# Reading an antibody interface with maltokinase

The starting design is an antibody Fv of 223 residues, modelled against a largely helical patch of maltokinase.

Target sequence, possibly one domain of the protein: MPQPAVRDVAGMLRSFDYAGRSVDPRQPDWAVRCRAAYCSGYGEAAGRDPRTEPVLLRAYETDKAVYEVLYEARHRPEWLPVPMAAVRRLATADPAA

Starting design: VH: QVQLQQSRAELARPGASVKMSCKASGYTFTSYPMQWVKQRPGQALEWIGYINPKSGNTKNNQKFKDKATLTADKSSSTAYMQLSSLTSDDSAVYYCARPGPSDSYWGQGTTLTVSS VL: DIVLTQSPAILSVTPGDSVSLSCRASQSIFKPFHWYQQRSHESPRLLITYASDRASGIPSRFSGNGSGTDFTLNINSVETEDFGMYFCQQDRSFPETFGGGTKLEIK

This is the structural model for those sequences.
């Protein structure tokens, strides 16, 4: 696997969307800030910010978000909005960004 | 930290019923399904089914439809499995597990011995 | 039911060796596919979820790949704590099913 670290980062980014559901509604961009801070911190520790490979990172995050949709639809339908919002975000995001 | 504490080993006679428990802690019990899995000595794991503790809805493996009944008590954060009409084939270790989209946590197992 | 066939049944290695464990599905699963470790007298432990995503706390020497019907668990530089049973699982279709297992043992 040429980029296993980017795959691990993508998994962690999914965690912030889920944790954001529990955050006070007065902080609507909490997950956005956490994802950015995590990538920056990872870049300091590992020597390369994973957002320098945005197509690969987006591909891994999308792949996991699609699985989350299937999981939540089967087991926890009240949680379905979390991965659905992520799929919509990833499907409409500029890949170069 | 997530823990699933299962009830102690059971000894039963053929034809009897047993009810095992799985007490959850370290997470919101009603936010995740609880699954049950059978493992006979030296054999593969078999999926019995799951329960959604919030709604009480279940999905069962057809093989266990008349054997296993899954319930949950929200107030005690405890899932239960009742096995009925026991035979020696029911002798196994039974696990509860809490799956998730990224992680899975397993109880320590409850051993059931059905003496012929 | 989707049948998962694991091979080899037993894999004897020396610590430090790198190994690959195989699991083949009777129908296409795509990626709702997982790997578990079960050490002697312990409950199963999730290693890999969704074919390739390491579970929390799993060392990077474990990796998974595959999609569709053919899946592989790789262990780079086996350590002494890695000996035990390894199971694959699918949750694409009900009933969920497990493979028969591969025993990783010291040579």
């Amino acid at each position: 696997m040429p980029q296993p670290a980017v795959r691990d980062v993508a998994g962690m980014l999914r965690s912030f969307d889920y944790a954001g559901r529990s955050v006070d509604p007065r902080q609507p961009d909490w997950a956005v800030r956490c994802r950015a801070a995590y990538c920056s911190g990872y870049g300091e520790a590992a020597g390369r910010d994973p957002r320098t490979e945005p197509v690969l990172l987006r591909a891994y995050e999308t792949d996991k978000a699609v699985y989350e949709v299937l999981y939540e639809a089967r087991h926890r339908p009240e949680w379905l909005p979390v991965p659905m919002a992520a799929v919509r975000r990833l499907a409409t995001a500029d890949p170069a960004a | 930290q997530v823990q699933l504490q299962q009830s102690r080993a059971e000894l039963a006679r053929p034809g009897a019923s047993v009810k095992m428990s799985c007490k959850a802690s370290g997470y919101t019990f009603t936010s995740y399904p609880m699954q049950w899995v059978k493992q006979r000595p030296g054999q593969a794991l078999e999926w019995i089914g799951y329960i959604n503790p919030k709604s009480g809805n279940t999905k069962n493996n057809q093989k266990f439809k008349d054997k296993a009944t899954l319930t949950a008590d929200k107030s005690s954060s405890t899932a239960y499995m009742q096995l009925s009409s026991l035979t020696s084939d029911d002798s196994a270790v039974y696990y509860c597990a809490r799956p998730g989209p990224s992680d899975s946590y397993w109880g320590q197992g409850t051993t059931l011995t059905v003496s012929s | 039911d989707i049948v998962l066939t694991q091979s080899p049944a037993i894999l004897s290695v020396t610590p430090g060796d790198s190994v690959s464990l195989s699991c083949r599905a009777s129908q296409s699963i795509f990626k709702p596919f997982h790997w578990y470790q079960q050490r002697s007298h312990e409950s199963p432990r999730l290693l890999i979820t969704y074919a390739s995503d390491r579970a929390s706390g799993i060392p990077s020497r474990f990796s998974g790949n595959g999609s569709g019907t053919d899946f592989t668990l790789n262990i780079n530089s086996v350590e002494t704590e890695d000996f035990g049973m390894y199971f694959c699982q699918q949750d694409r279709s009900f009933p969920e099913t497990f493979g028969g297992g591969t025993k990783l043992e010291i040579k």

All structures and changes in binding here are computed, and none has been checked by experiment. Residues are numbered sequentially along each chain, not by an antibody scheme.

Heavy-chain Y32 rests on target R76, heavy-chain P33 and Y50 on target H75, and heavy-chain P101 on target Y71. Light-chain P32, Y50 and D91 gather around target Y67, while light-chain K31, D53, R54 and E96 form salt bridges with target D63, K64, D8 and R74, respectively. Each candidate is built from, and compared with, the best design so far, the incumbent.

## Around target H75 and Y67

What happens with heavy-chain P33A + light-chain R92F + light-chain F94I? The combination is predicted to weaken binding. In the incumbent, the proline lies against target H75 and the phenylalanine against target R74, which the arginine only grazes. The candidate cannot be placed reliably, so contacts do not reveal which replacement is costly.

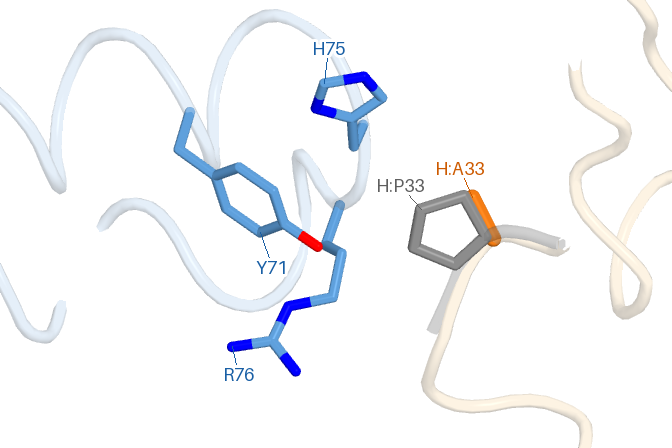
Heavy-chain P33A is overlaid on the earlier pose near target Y71, H75 and R76, with the old side chain gray, the new one orange and target residues blue. Throughout, dashed lines are the polar contacts of just the one model drawn; the text follows the consensus of the predictions, so the two can differ.

How does light-chain Y50W fare alone? It is expected to reduce affinity. The tyrosine covers target D63 and Y67 and hydrogen-bonds to the D63 backbone. Tryptophan is bulkier and has no hydroxyl, but without a dependable pose its contacts are unknown.

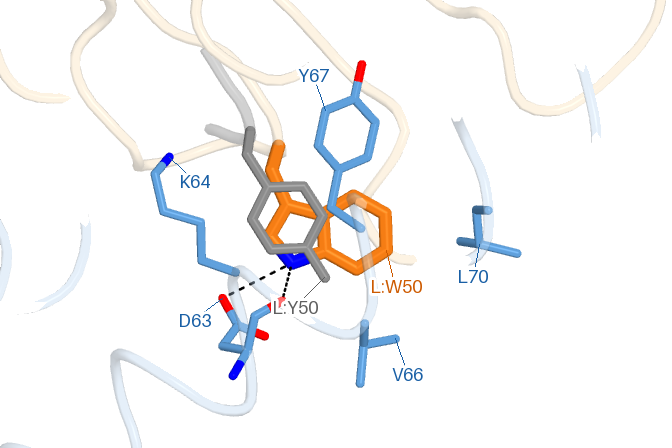
Light-chain Y50W is shown near target D63, K64 and Y67.

And heavy-chain P33S + light-chain K31R + light-chain Y50W? This candidate is predicted to strengthen binding greatly, and it becomes the incumbent. The pose shifts. Heavy-chain S33 still lies against target H75 and adds hydrogen bonds to it, including one between backbones. Serine offers both a hydroxyl and a backbone NH, which proline lacks. Heavy-chain S31 trades its bond to target R76 for one to E78, and heavy-chain G100 takes over the bond to target Y71 from its neighbour P99, which settles against target H75.

Light-chain W50 now covers target K64 and Y67. Light-chain R31 gives up the salt bridge to target D63 and sits near the like charge of target R7. The bonds around H75 are a plausible source of the gain, though no replacement is isolated.

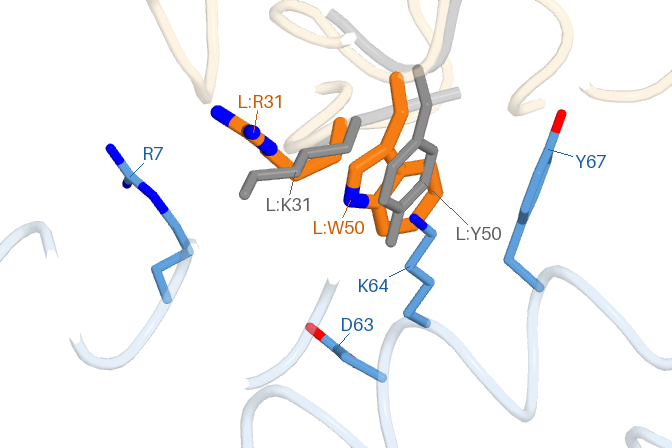
Light-chain Y50W and K31R appear with target R7, D63, K64 and Y67, the old binder overlaid on the new pose.

What follows from heavy-chain Y32N + heavy-chain Y50W? The pair is inferior by the score. Like the tyrosines before them, the asparagine touches target R76 and the tryptophan touches target R74 and H75. However, heavy-chain S31 loses its hydrogen bond to target E78, so the cost may lie next door to a replacement.

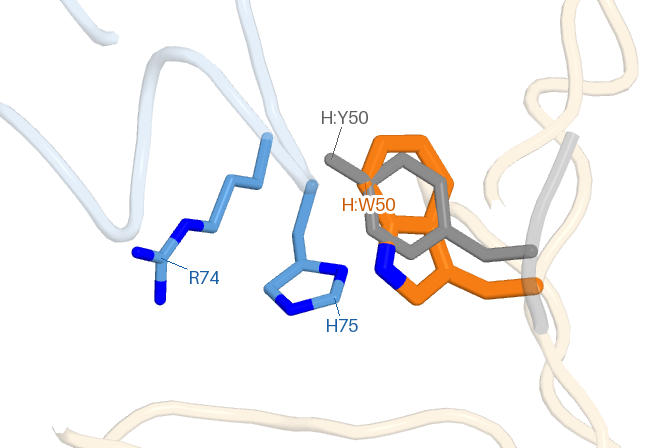
Heavy-chain Y50W is shown beside target R74 and H75.

Where does heavy-chain Y32F + heavy-chain S33F + light-chain R31E lead? It is expected to reduce affinity sharply, and no trustworthy pose emerges. Glutamate near target R7 looks sensible on charge alone, and phenylalanine preserves the ring that faced target R76. At heavy-chain 33, though, a large ring replaces a small hydrogen-bonding partner of target H75. Crowding there is one possible explanation.

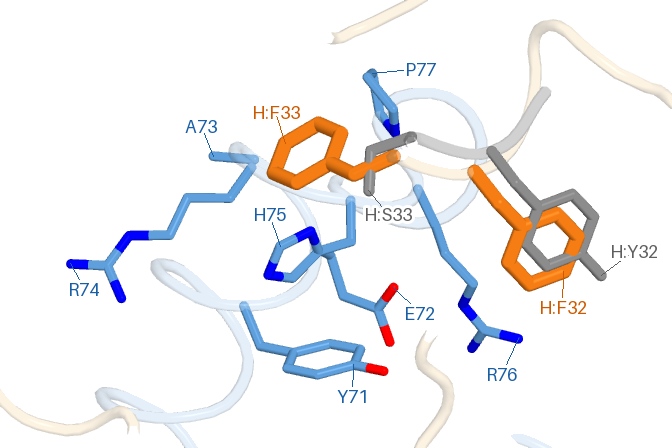
Heavy-chain S33F and Y32F are overlaid on the earlier pose beside target Y71 through P77.

## Target K64, target Y71 and the loops facing them

What does one extra methylene do in light-chain D53E? It is predicted to strengthen binding, and it is carried forward. The salt bridge to target K64 persists, and light-chain S52 gains a hydrogen bond to target D8. The longer acid may reach the lysine more comfortably.

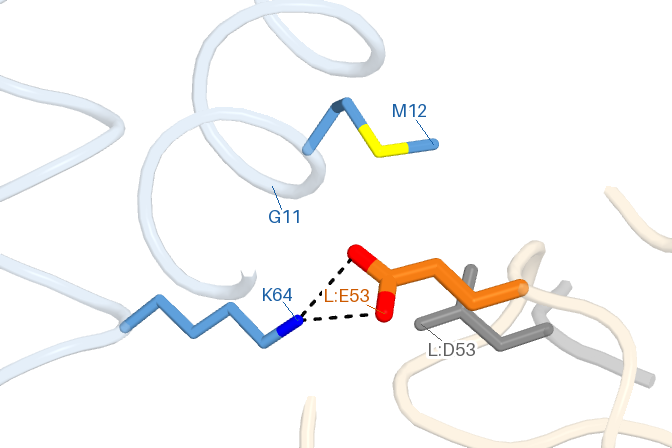
Light-chain D53E is shown with target G11, M12 and K64.

How about heavy-chain P99R, in CDR-H3? It is far inferior by the score. The arginine's backbone bonds to target Y71, but the proline's packing against target H75 disappears, as does that of heavy-chain P101 against Y71. Proline's rigid ring probably shapes the loop for both contacts.

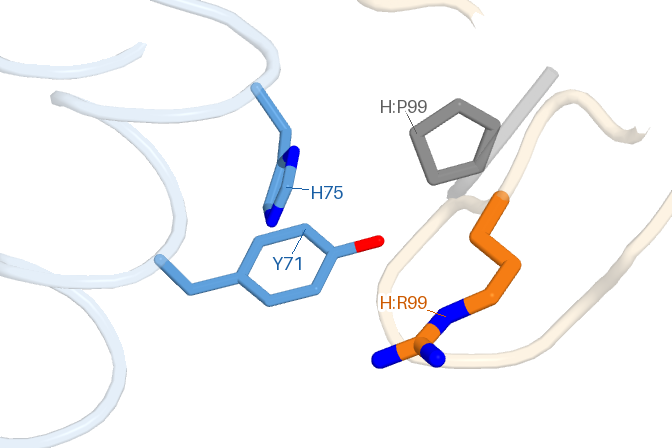
Heavy-chain P99R is shown near target Y71 and H75.

What comes of light-chain F30E + light-chain F33L? The pair is expected to enhance affinity and joins the incumbent. Neither position holds a lasting contact with the target before or after, and the bond from light-chain S52 to target D8 is lost. The contacts do not explain this gain.

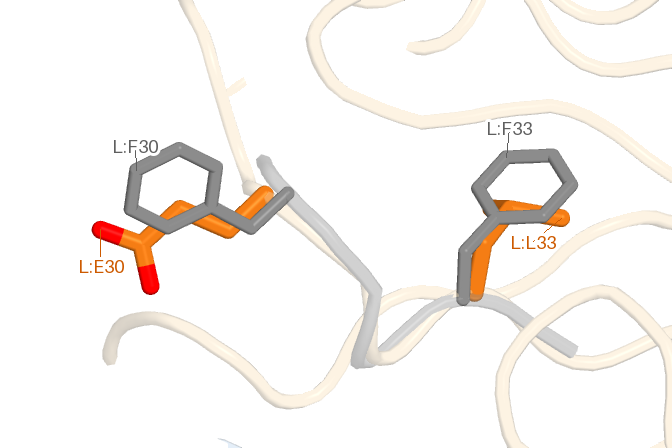
Light-chain F30E and F33L are shown with no target residue near enough to draw.

What should we expect from heavy-chain S33F + light-chain P32D + light-chain D91S? These are predicted to weaken binding severely. They replace the serine bonded to target H75, the proline against target Y67 and the aspartate bonded to that same tyrosine. The new pose is uncertain, but two anchoring sites may be disturbed at once.

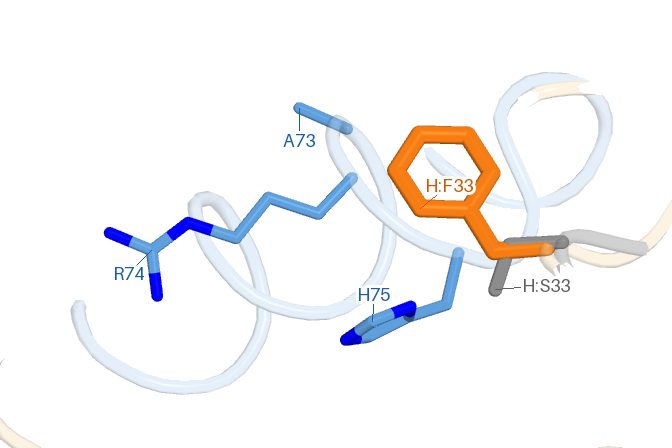
Heavy-chain S33F is overlaid on the earlier pose near target A73, R74 and H75.

## The flanks at target R7 and R74

How does heavy-chain P99S + heavy-chain G100E + light-chain R31I compare? It is inferior by the score. The glutamate adds a salt bridge to target R76, and the isoleucine touches target R7 and Y60 without charge repulsion. Yet the new serine only brushes target H75, where the proline sat snugly. H75 also loses a hydrogen bond from heavy-chain S33 and the packing of heavy-chain Y50, losses that may outweigh the new charge pair.

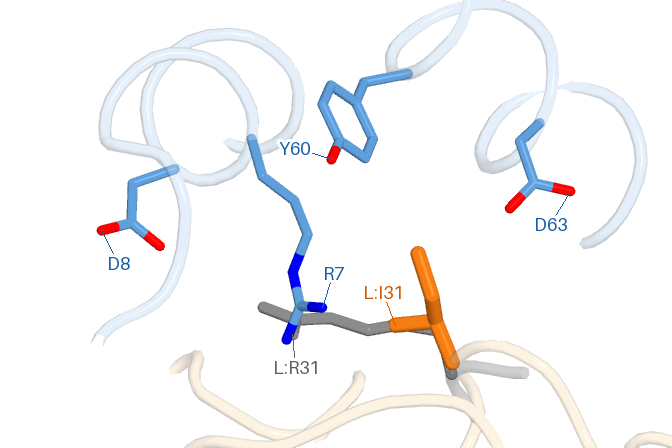
Light-chain R31I is shown among target R7, D8, Y60 and D63.

What if the only replacement is light-chain R31G? That is expected to reduce affinity. Glycine removes the like charge beside target R7, but also the packing against it, and light-chain W50 loses touch with target D63. New contacts, including a salt bridge from light-chain R92 to D63, apparently do not compensate. The arginine's bulk may be worth more than its charge costs.

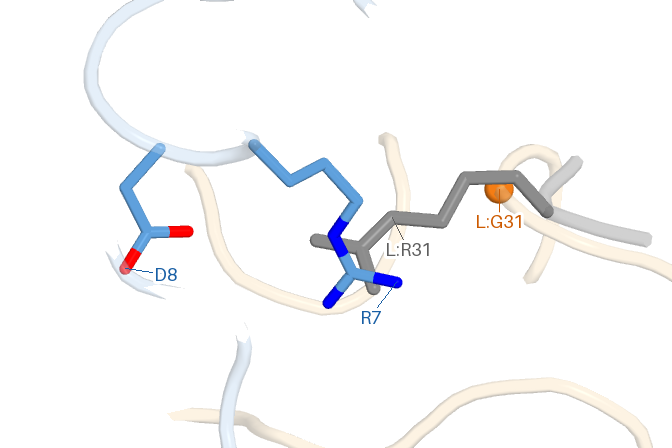
Light-chain R31G is shown near target R7 and D8.

What is the effect of heavy-chain N52Q + light-chain F94Y? Predicted binding is about unchanged, and the incumbent stays. The glutamine bonds to the backbone of target A73 and R74, where asparagine made little contact. The tyrosine keeps the packing against R74 and adds a hydrogen bond. Such bonds may merely repay the cost of taking polar groups out of water.

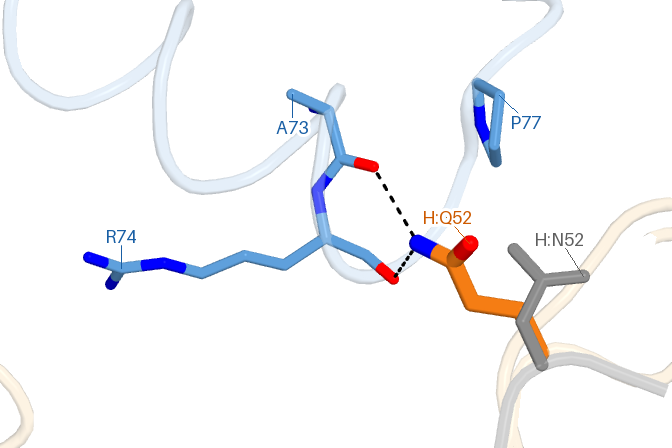
Heavy-chain N52Q is shown with target A73, R74 and P77.

And heavy-chain S33A + light-chain R31K? Together they are predicted to weaken binding greatly. Alanine retains the packing and backbone bond with target H75 but loses serine's additional hydrogen bond. Lysine stays against target R7 and bonds to target Q3, while light-chain W50 and F94 slip off target D63 and R74, respectively. The missing hydroxyl is a reasonable suspect, although the two replacements cannot be separated.

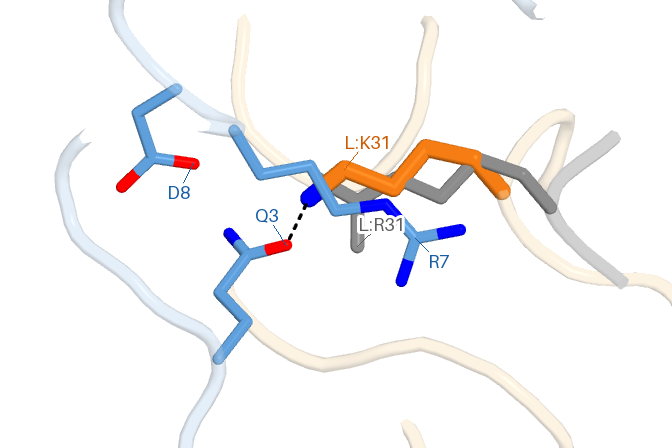
Light-chain R31K is shown with target Q3, R7 and D8.

## Target R74 to E78 and the Y67 face

What does heavy-chain Y32G do? It is inferior by the score. Tyrosine lies against target R76, which glycine scarcely reaches. Heavy-chain S31 also loses target E78, and heavy-chain P101 loses target Y71, suggesting that the ring supports its neighbours as well.

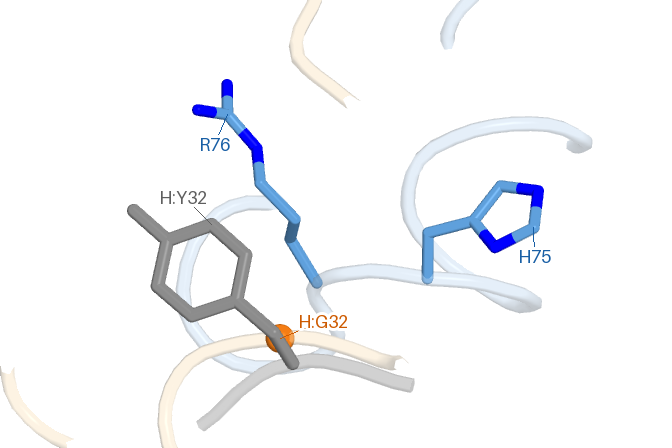
Heavy-chain Y32G is shown beside target H75 and R76.

What happens when light-chain W50Y restores the starting residue? Expected affinity is much the same, and the incumbent keeps tryptophan. Both rings cover target K64 and Y67, though tyrosine lacks the contact with target D63. Tryptophan thus seems dispensable here, even though it arrived as part of a large gain.

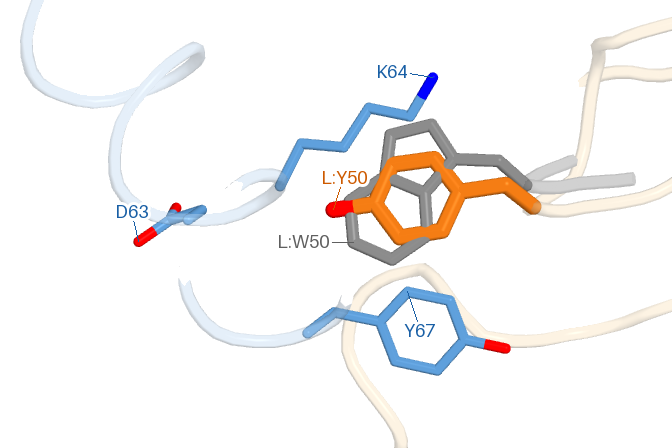
Light-chain W50Y is shown with target D63, K64 and Y67.

How does heavy-chain Y32N + light-chain P32T + light-chain F94V turn out? It is expected to reduce affinity. Asparagine and threonine maintain the contacts with target R76 and Y67, but valine hardly reaches target R74, where phenylalanine rested. Light-chain D91 and R92 gain backbone bonds to R74, while the link from heavy-chain S31 to target E78 breaks again. Either loss could contribute.

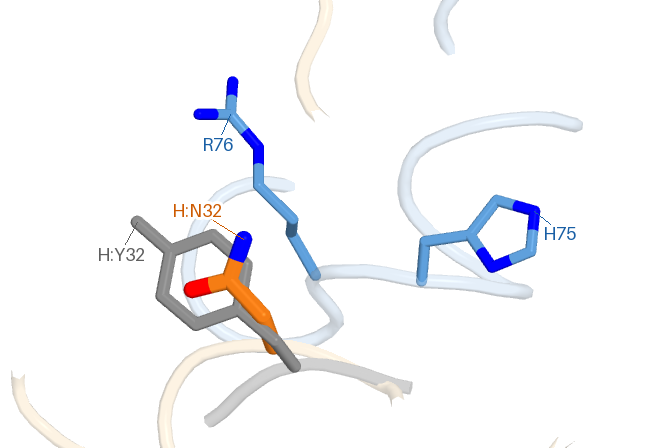
Heavy-chain Y32N is shown near target H75 and R76.

What about heavy-chain S33Y + heavy-chain N52F + light-chain E96Q? This candidate is far inferior by the score and has no reliable pose. The original asparagine and glutamate make only glancing contacts, whereas the serine is closely bonded to target H75. Every candidate with an aromatic ring in place of that serine fares very poorly, which suggests a lack of room, although each carries other replacements.

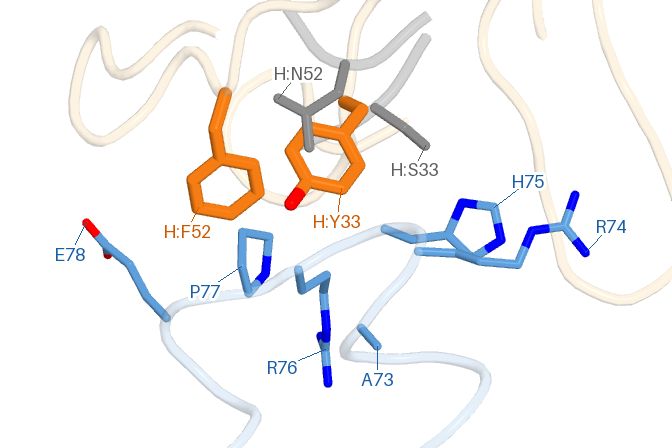
Heavy-chain S33Y and N52F are overlaid on the earlier pose beside target A73 through E78.

## The whole interface

The best design overall carries heavy-chain P33S with light-chain F30E + K31R + F33L + Y50W + D53E. It is far superior to the start by the score, and its interface is predicted with confidence.

Final design: VH: QVQLQQSRAELARPGASVKMSCKASGYTFTSYSMQWVKQRPGQALEWIGYINPKSGNTKNNQKFKDKATLTADKSSSTAYMQLSSLTSDDSAVYYCARPGPSDSYWGQGTTLTVSS VL: DIVLTQSPAILSVTPGDSVSLSCRASQSIERPLHWYQQRSHESPRLLITWASERASGIPSRFSGNGSGTDFTLNINSVETEDFGMYFCQQDRSFPETFGGGTKLEIK

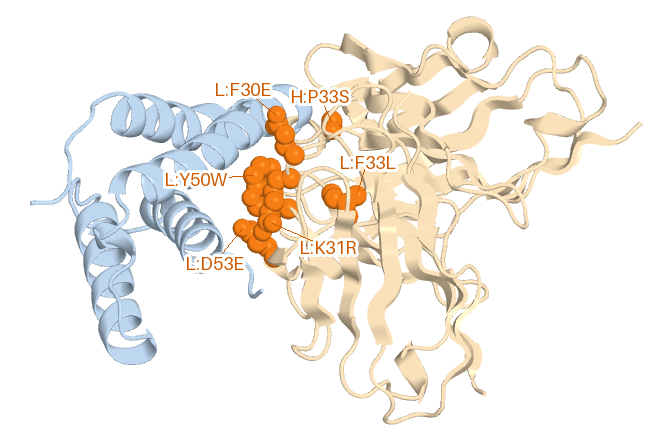
The whole final complex is shown with the target pale blue, the binder pale orange and side chains that differ from the start as orange spheres.

What, then, does this target want? The predictions favor a close fit around target H75, with a small hydrogen-bonding serine at heavy-chain 33, proline at heavy-chain 99 and tyrosine at heavy-chain 50. Alongside, they favor the ring of heavy-chain Y32 against target R76, heavy-chain S31 bonded to target E78, and heavy-chain G100 and P101 at target Y71.

On the light chain, they favor glutamate at 53 for target K64, the long arginine at 31 against target R7, tyrosine or tryptophan at 50 over target Y67, and an aromatic ring at 94 against target R74. Light-chain P32 and D91 remain at target Y67, and light-chain E30 and L33 are favored as a pair for reasons that are unclear.

The predictions argue against bulky rings at heavy-chain 33, replacing heavy-chain P99, and stripping the side chain from heavy-chain Y32 or light-chain R31. They also give little reason to trade existing packing for an extra hydrogen bond or salt bridge.